Q: A loop tryptophan stands out at this site on the DUF2007 domain-containing protein from Thermonema.

The target is: MQWQTVYQTPYPHRAGIVQQILLERGIQSVILDKKDSMYGLWGELEVQVHPMDVIRALKIVRYEISFEQSDEESL

The starting antibody Fv is: VH: QVQLVQSGAEVRKPGASVKVSCKASGDDVLRYSFSWVRQAPGQGLEWMGSIDLVQDMTAYAQKFQGRVTITADESTSTAYMELSSLRSEDTAIYYCARYYLFGVYPDSWGKGTLVTVSS VL: DIQMTQSPSTLSASIGDRVTITCRASEGISTNLAWYQQKPGKAPKLLIYKASTLQSGAPSRFSGSGSGTDFTLTISSLQPDDFATYYCQQASYGSITFGGGTKLEIK

This is the structural model for those sequences.
């Protein structure tokens, strides 16, 4: 079973926050850095989950997680 | 298996705007993102922009930045593309295409919407 | 945006011929390249993705190769159904870019 991407970002701290929130909801994930293989439209870091968790994870990302430009810059 | 149904042909005058729709059916809309690609008569394919519903993000080709707005309505599984300040060069078939789970290659295409801009 | 230069723009060939179409990216895109076939009045159809992976249902006479900046689509033995226009496409660095197309015509 290939793990599937549910979040894509160029920002390491955003990927970490997504992973943490998914874990709090009982979903394990990995963060992959696609440096030299393939770039997505939204960044080279991917948060991936088990296929059985994909729909739950997508809903969490969509409805429970948001970032603003100022949040990124405050770090 | 997935059908992308686009709105019908449009005729506009220069300076006007047009909004084209693309409804996806049969699948959970969060699994996909949408792109808009146009093709003028006898010409090649031009990417205009894309929208990702999960992350609520859009990307636009530089050529269209400032004139194109891409939106989506999750509740109706419909993506929209609005092109403003129309010129005769904007006469083209406008395709929507669907991308699977952050993929970079569309796996299905709508049949296209002809937009004619006549001066 | 990354520019994609596709050549030739028009190619005349006979049934049974081996043909080669090339695409060059202005920057390295690894293997992030797809090939599409388009017939008049129809939407494009994906043939090859990741530079060399044949899409399910595409004929085995189509093959793709290359990485970095230089890419090739090959049709090993032309069939009547292959007369169409072919496009390469990349998706890197927040943009999608198509090549200018190659119209494959019967000689």
């Amino acid at each position: 079973m290939q793990w599937q991407t549910v979040y894509q970002t160029p920002y390491p701290h955003r990927a970490g926050i997504v992973q943490q929130i998914l874990l709090e909801r009982g979903i394990q994930s990995v963060i992959l850095d696609k440096k030299d293989s393939m770039y997505g439209l939204w960044g080279e870091l991917e948060v991936q989950v088990h296929p059985m968790d994909v729909i739950r994870a997508l809903k969490i990302v969509r409805y429970e997680i948001s970032f603003e430009q100022s949040d990124e810059e405050s770090l | 298996q997935v059908q992308l149904v686009q709105s019908g042909a449009e005729v506009r005058k220069p300076g006007a705007s047009v909004k084209v729709s693309c409804k996806a059916s049969g699948d959970d809309v969060l699994r996909y993102s949408f792109s808009w690609v146009r093709q003028a008569p006898g010409q090649g394919l031009e990417w205009m922009g894309s929208i990702d519903l999960v992350q609520d993000m859009t990307a636009y080709a530089q050529k269209f930045q400032g004139r194109v707005t891409i939106t989506a309505d999750e509740s109706t599984s419909t993506a929209y593309m609005e092109l403003s300040s129309l010129r005769s060069e904007d006469t083209a078939i406008y395709y929507c295409a669907r991308y699977y789970l952050f993929g970079v290659y569309p796996d299905s295409w709508g049949k296209g919407t002809l937009v004619t801009v006549s001066s | 945006d990354i520019q994609m230069t596709q050549s030739p723009s028009t190619l005349s060939a006979s049934i049974g011929d081996r043909v080669t179409i090339t695409c060059r990216a202005s920057e390295g895109i690894s293997t992030n390249l797809a090939w599409y076939q388009q017939k008049p009045g129809k939407a494009p159809k994906l043939l090859i993705y990741k530079a060399s992976t044949l899409q399910s249902g595409a004929p085995s006479r189509f093959s793709g190769s290359g990485s970095g900046t230089d890419f090739t689509l090959t049709i090993s033995s032309l069939q009547p159904d292959d007369f169409a226009t072919y496009y390469c496409q990349q998706a890197s660095y927040g943009s999608i870019t198509f090549g200018g197309g190659t119209k494959l015509e019967i000689k």

How should I read its variants?

A: Structures and outcomes alike come from computation, with nothing measured. Binder residues carry HC or LC for heavy or light chain, numbered sequentially along each; the rest are the target's. Each variant faces the best design so far, the parent sequence.

Q: Before I order HC V54E with LC S92F, do they hurt binding?

A: Yes, predicted binding suffers badly. HC V54 rests against L58 and V61, while LC S92 grazes Y39. The variant cannot be placed reliably, but a charge may suit that hydrophobic helix poorly.

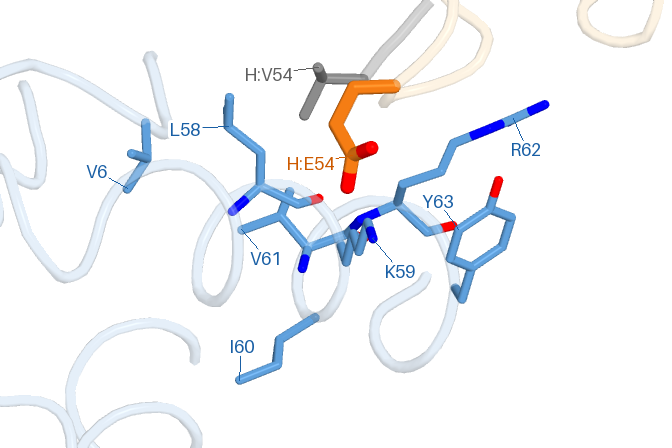
HC V54E is overlaid on the parent's pose near target L58, V61 and R62, with the old side chain gray, the new orange and target residues blue. The close-ups each come from a single predicted structure, whose polar contacts are dashed; the text counts only contacts that most of the models share.

Q: True or false: HC R31L with HC D52Q would boost affinity.

A: True, predicted affinity rises, and both carry forward. HC L31 keeps arginine's contact with I55 and adds L58, while HC Q52 stays against W42. Shedding charge beside hydrophobic residues plausibly helps, though neither swap is isolated.

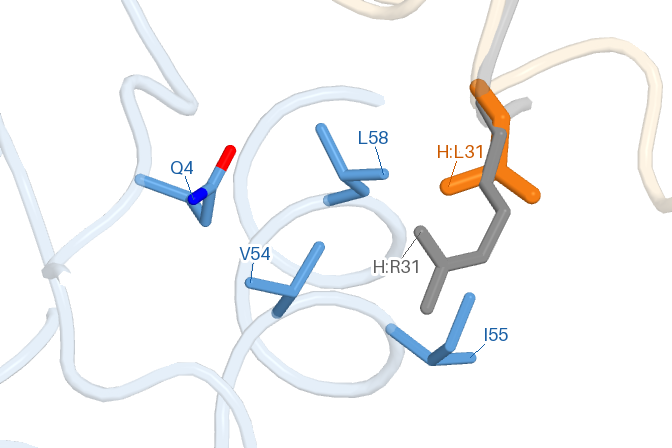
HC R31L is shown with target I55 and L58.

Q: Would HC V54Y with LC A91V make a stronger or weaker candidate?

A: Weaker, the predictions suggest. HC Y54 keeps L58 but loses V61, and HC L31 also leaves L58, so the ring may be too bulky. LC V91 trades a faint Y39 contact for packing against L41.

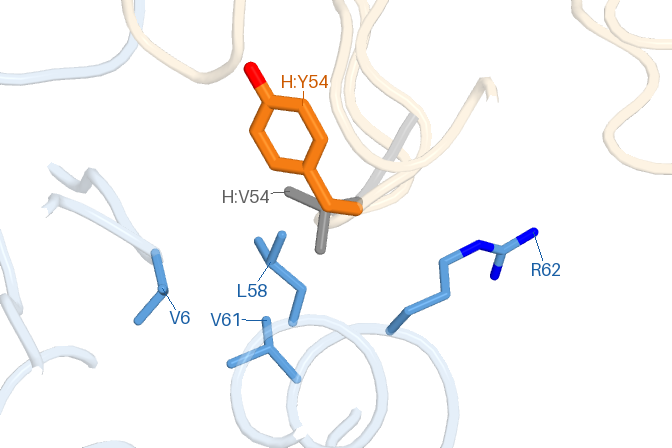
HC V54Y is shown with target L58 and V61.

Q: Do HC V54D and HC A59F leave binding better or worse?

A: Far worse, as modelled. HC D54 gains a backbone hydrogen bond with R62 but loses V61. HC F59 adds L41 to alanine's W42 contact, while HC W47 loses L41. Misplaced charge and crowding could both contribute.

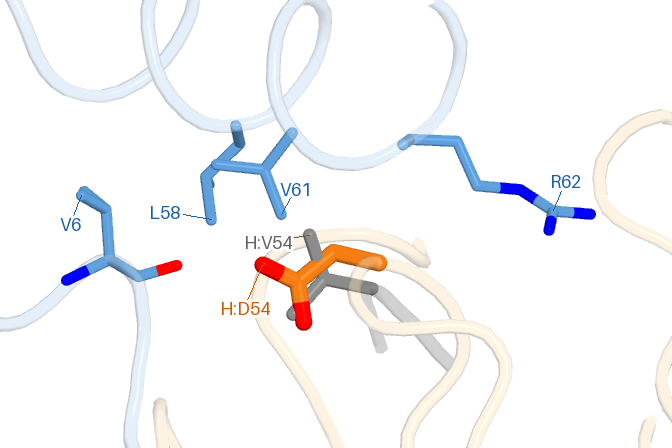
HC V54D is shown with target L58, V61 and R62.

Q: What's the effect of HC V54D, LC Y93N and LC I96V?

A: Negative, by prediction. LC N93 leaves G43 to hydrogen-bond with Y39's backbone, but HC D54 again loses V61, and the shorter LC V96 scarcely reaches L41. Lost hydrophobic packing may outweigh the new bonding.

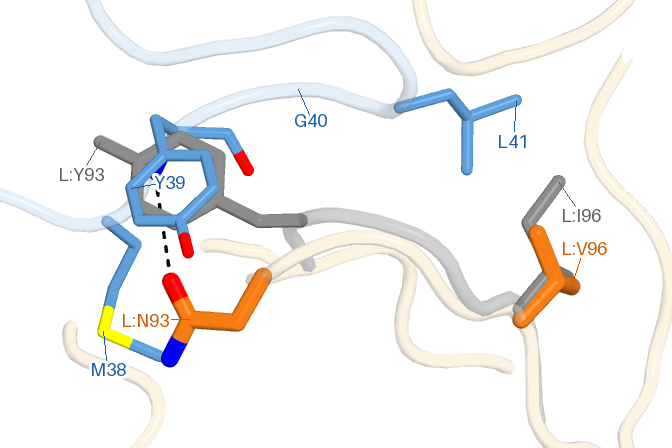
LC Y93N and LC I96V appear near target Y39 and L41, with the old binder overlaid on the new pose.

Q: Would HC L101G with LC Y93G hurt binding?

A: No, the computed effect is essentially neutral. HC G101 gives up target Q4, V54 and L58, while LC G93 leaves G43 and skims M38 and Y39. HC Y100 picks up Q4, perhaps compensating. The parent sequence stays.

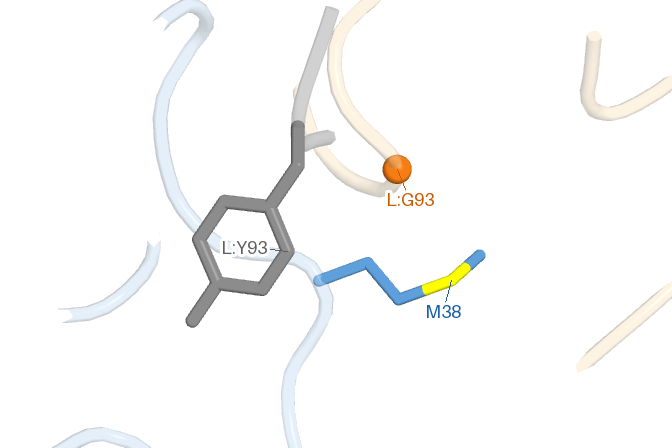
LC Y93G appears near target M38, with the old binder overlaid on the new pose.

Q: True or false: HC P106F with LC Y93K would raise affinity.

A: True, modelled affinity goes up, and both are kept. Where tyrosine meets G43, LC K93 instead lies against Y39 and bonds with it backbone to backbone, possibly securing that loop. HC 106 has no lasting target contact either way, so contacts cannot explain any contribution it makes.

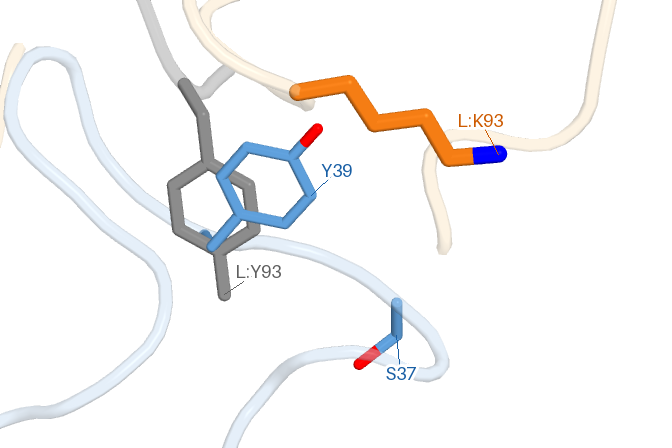
LC Y93K appears near target S37 and Y39, with the old binder overlaid on the new pose.

Q: Is HC Q52W with HC V54K a stronger or weaker candidate?

A: Much weaker, by prediction. The parent residues contact W42 and the L58/V61 patch respectively, but the variant has no dependable pose. Bulk at the former and charge at the latter are both suspects.

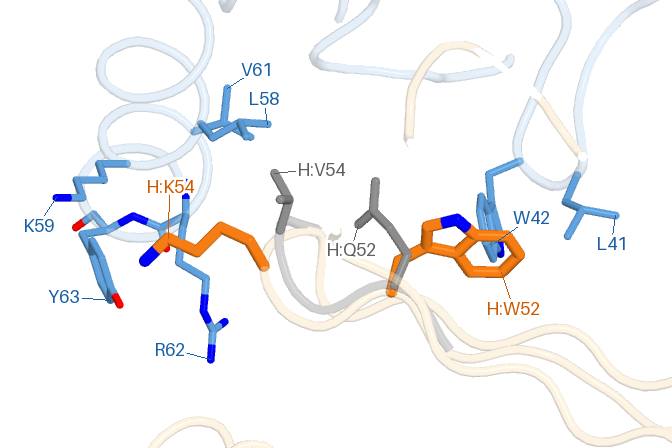
HC V54K and HC Q52W are overlaid on the parent's pose near target W42, L58 and V61.

Q: Is binding better or worse with HC Q52K, LC I29L and LC T31I?

A: Far worse, as computed. HC K52 retains W42 and adds a hydrogen bond to Q8, LC L29 loses a faint M38 contact, and LC 31 remains unengaged. Elsewhere, HC L30 and HC L101 lose packing. Charge beside W42 may be costly, but the cause is unclear.

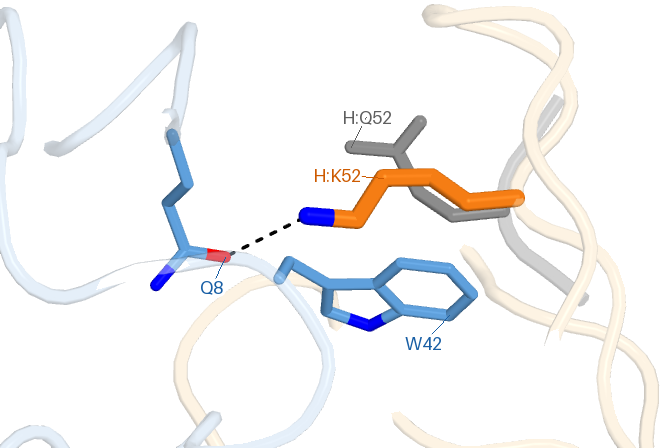
HC Q52K is shown with target Q8 and W42.

Q: What's the effect of HC Y99Q, LC T31K and LC A91G?

A: Positive, as predicted, and all join the parent sequence. HC Q99 still brushes L41 but no longer W42, LC G91 brushes G40 as well as Y39, and LC 31 stays unengaged. These contacts explain little, though a new salt bridge from HC D56 to R62 suggests an indirect benefit.

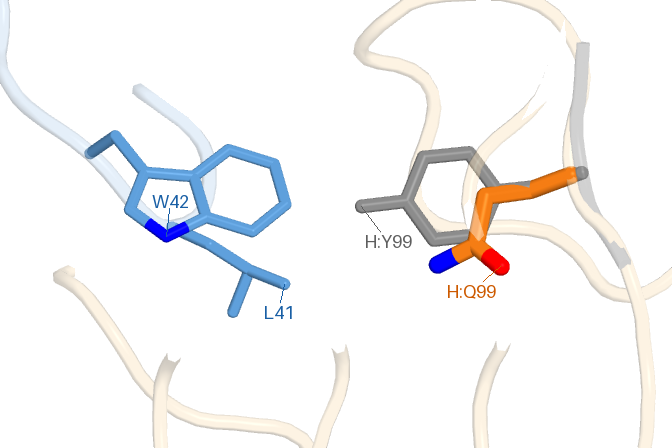
HC Y99Q is shown with target L41 and W42.

Q: Before I order HC S50L, LC G91T and LC S92M, do they hurt binding?

A: Yes, predicted binding suffers. HC L50 keeps W42, but HC Q52 loses it. Both swapped LC residues lose their light contact with Y39 and G40, and LC K93 loses its backbone bond. Larger side chains may displace the target loop.

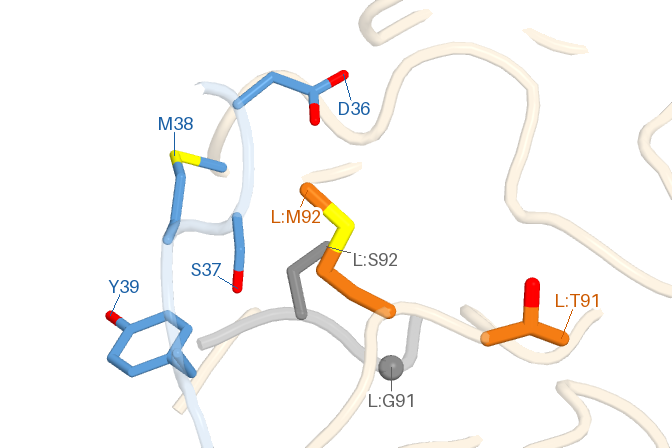
LC S92M and LC G91T are shown with target D36, M38 and Y39.

Q: True or false: HC L53P with HC V104T would boost affinity.

A: False; expected affinity goes down. HC P53 preserves the backbone hydrogen bond to R62, but HC T104 loses a glancing L41 contact. The HC D56 salt bridge also disappears, which may matter.

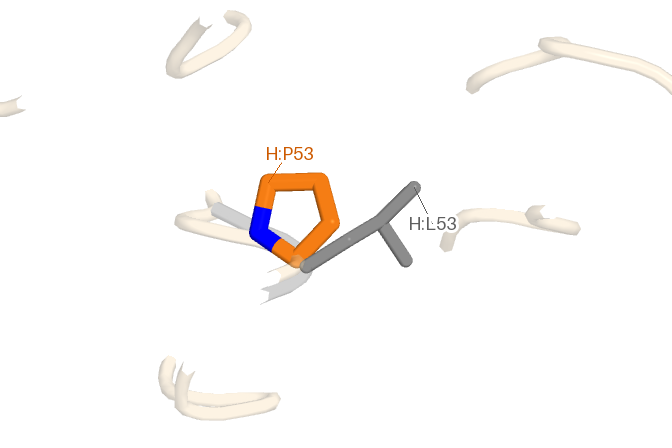
HC L53P is shown with no target residue close enough to draw.

Q: Would HC T58M, HC F102T and LC G91E make a stronger or weaker candidate?

A: Weaker, as modelled. HC F102 spans the strand from T5 to Q8 and reaches W42; threonine keeps only T5. HC 58 still grazes W42, and LC E91 gains packing and a hydrogen bond to L41's backbone. Losing the ring seems the likeliest cost.

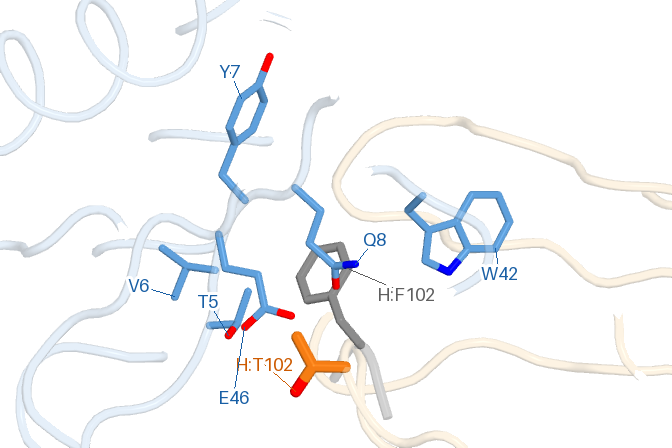
HC F102T is shown with target T5 through Q8 and W42.

Q: Does HC L53P with HC D107E leave binding better or worse?

A: Neither; predicted binding looks about equal, so the parent sequence stays. HC P53 only brushes R62, losing the hydrogen bond, and HC 107 remains off the interface. Proline therefore seems tolerable, and the earlier drop may depend on HC V104T.

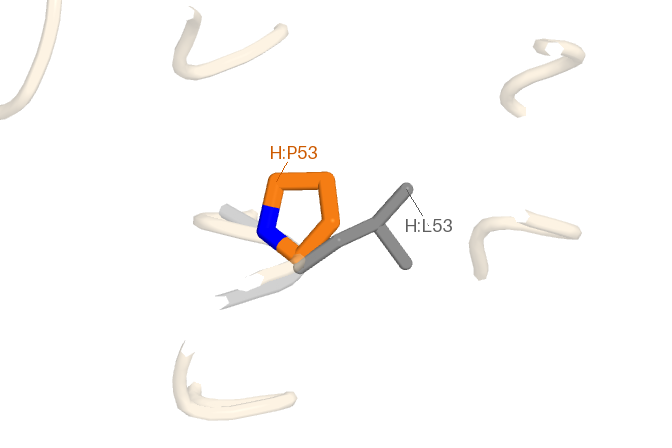
HC L53P appears without any target residue in drawing range.

Q: What do HC L30V and LC S92V do to binding?

A: The computed effect is negative. HC L30 covers L58, K59 and R62, whereas valine reaches only R62, perhaps being too short. HC L31 also loses L58. LC V92 exchanges faint Y39 and G40 contacts for packing against M38.

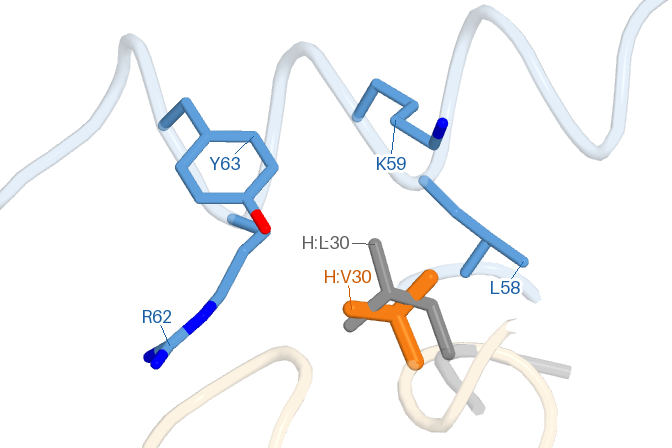
HC L30V is shown with target L58, K59 and R62.

Q: Which design comes out best overall?

A: It carries HC R31L, HC D52Q, HC Y99Q, HC P106F, LC T31K, LC A91G and LC Y93K. Its predicted binding is far better than the start's, with a confidently modelled interface.

Its sequence is: VH: QVQLVQSGAEVRKPGASVKVSCKASGDDVLLYSFSWVRQAPGQGLEWMGSIQLVQDMTAYAQKFQGRVTITADESTSTAYMELSSLRSEDTAIYYCARQYLFGVYFDSWGKGTLVTVSS VL: DIQMTQSPSTLSASIGDRVTITCRASEGISKNLAWYQQKPGKAPKLLIYKASTLQSGAPSRFSGSGSGTDFTLTISSLQPDDFATYYCQQGSKGSITFGGGTKLEIK

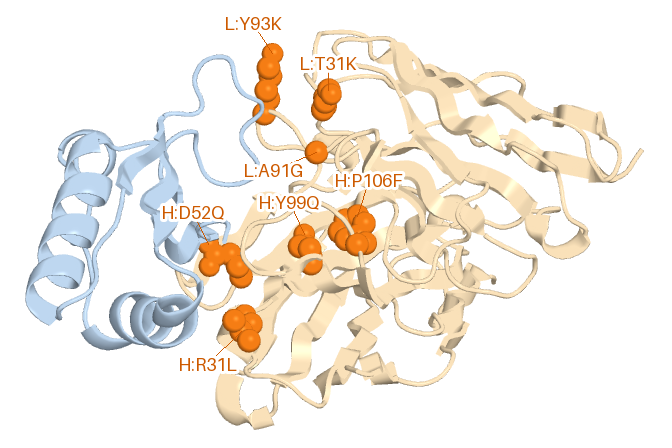
The whole complex shows the target pale blue, the binder pale orange and side chains differing from the start as orange spheres.

Q: So what does this target want from a binder?

A: The predictions favor aliphatic side chains against the helix around L58: leucine at HC 30 and HC 31, and compact valine at HC 54. Nearby, acidic HC D56 and HC E74 pair with R62, while aromatic HC F102 links the strand to W42. Along the target loop, they favor neutral HC Q52 against W42, LC I96 against L41, and backbone bonds from LC K93 and LC G94 to Y39 and G40.

Because the swaps come in groups, individual preferences remain inferences. Still, the predictions argue against charge or bulk at HC 52 and HC 54, shortening HC L30, removing the ring at HC 102, and enlarging LC 91 or LC 92.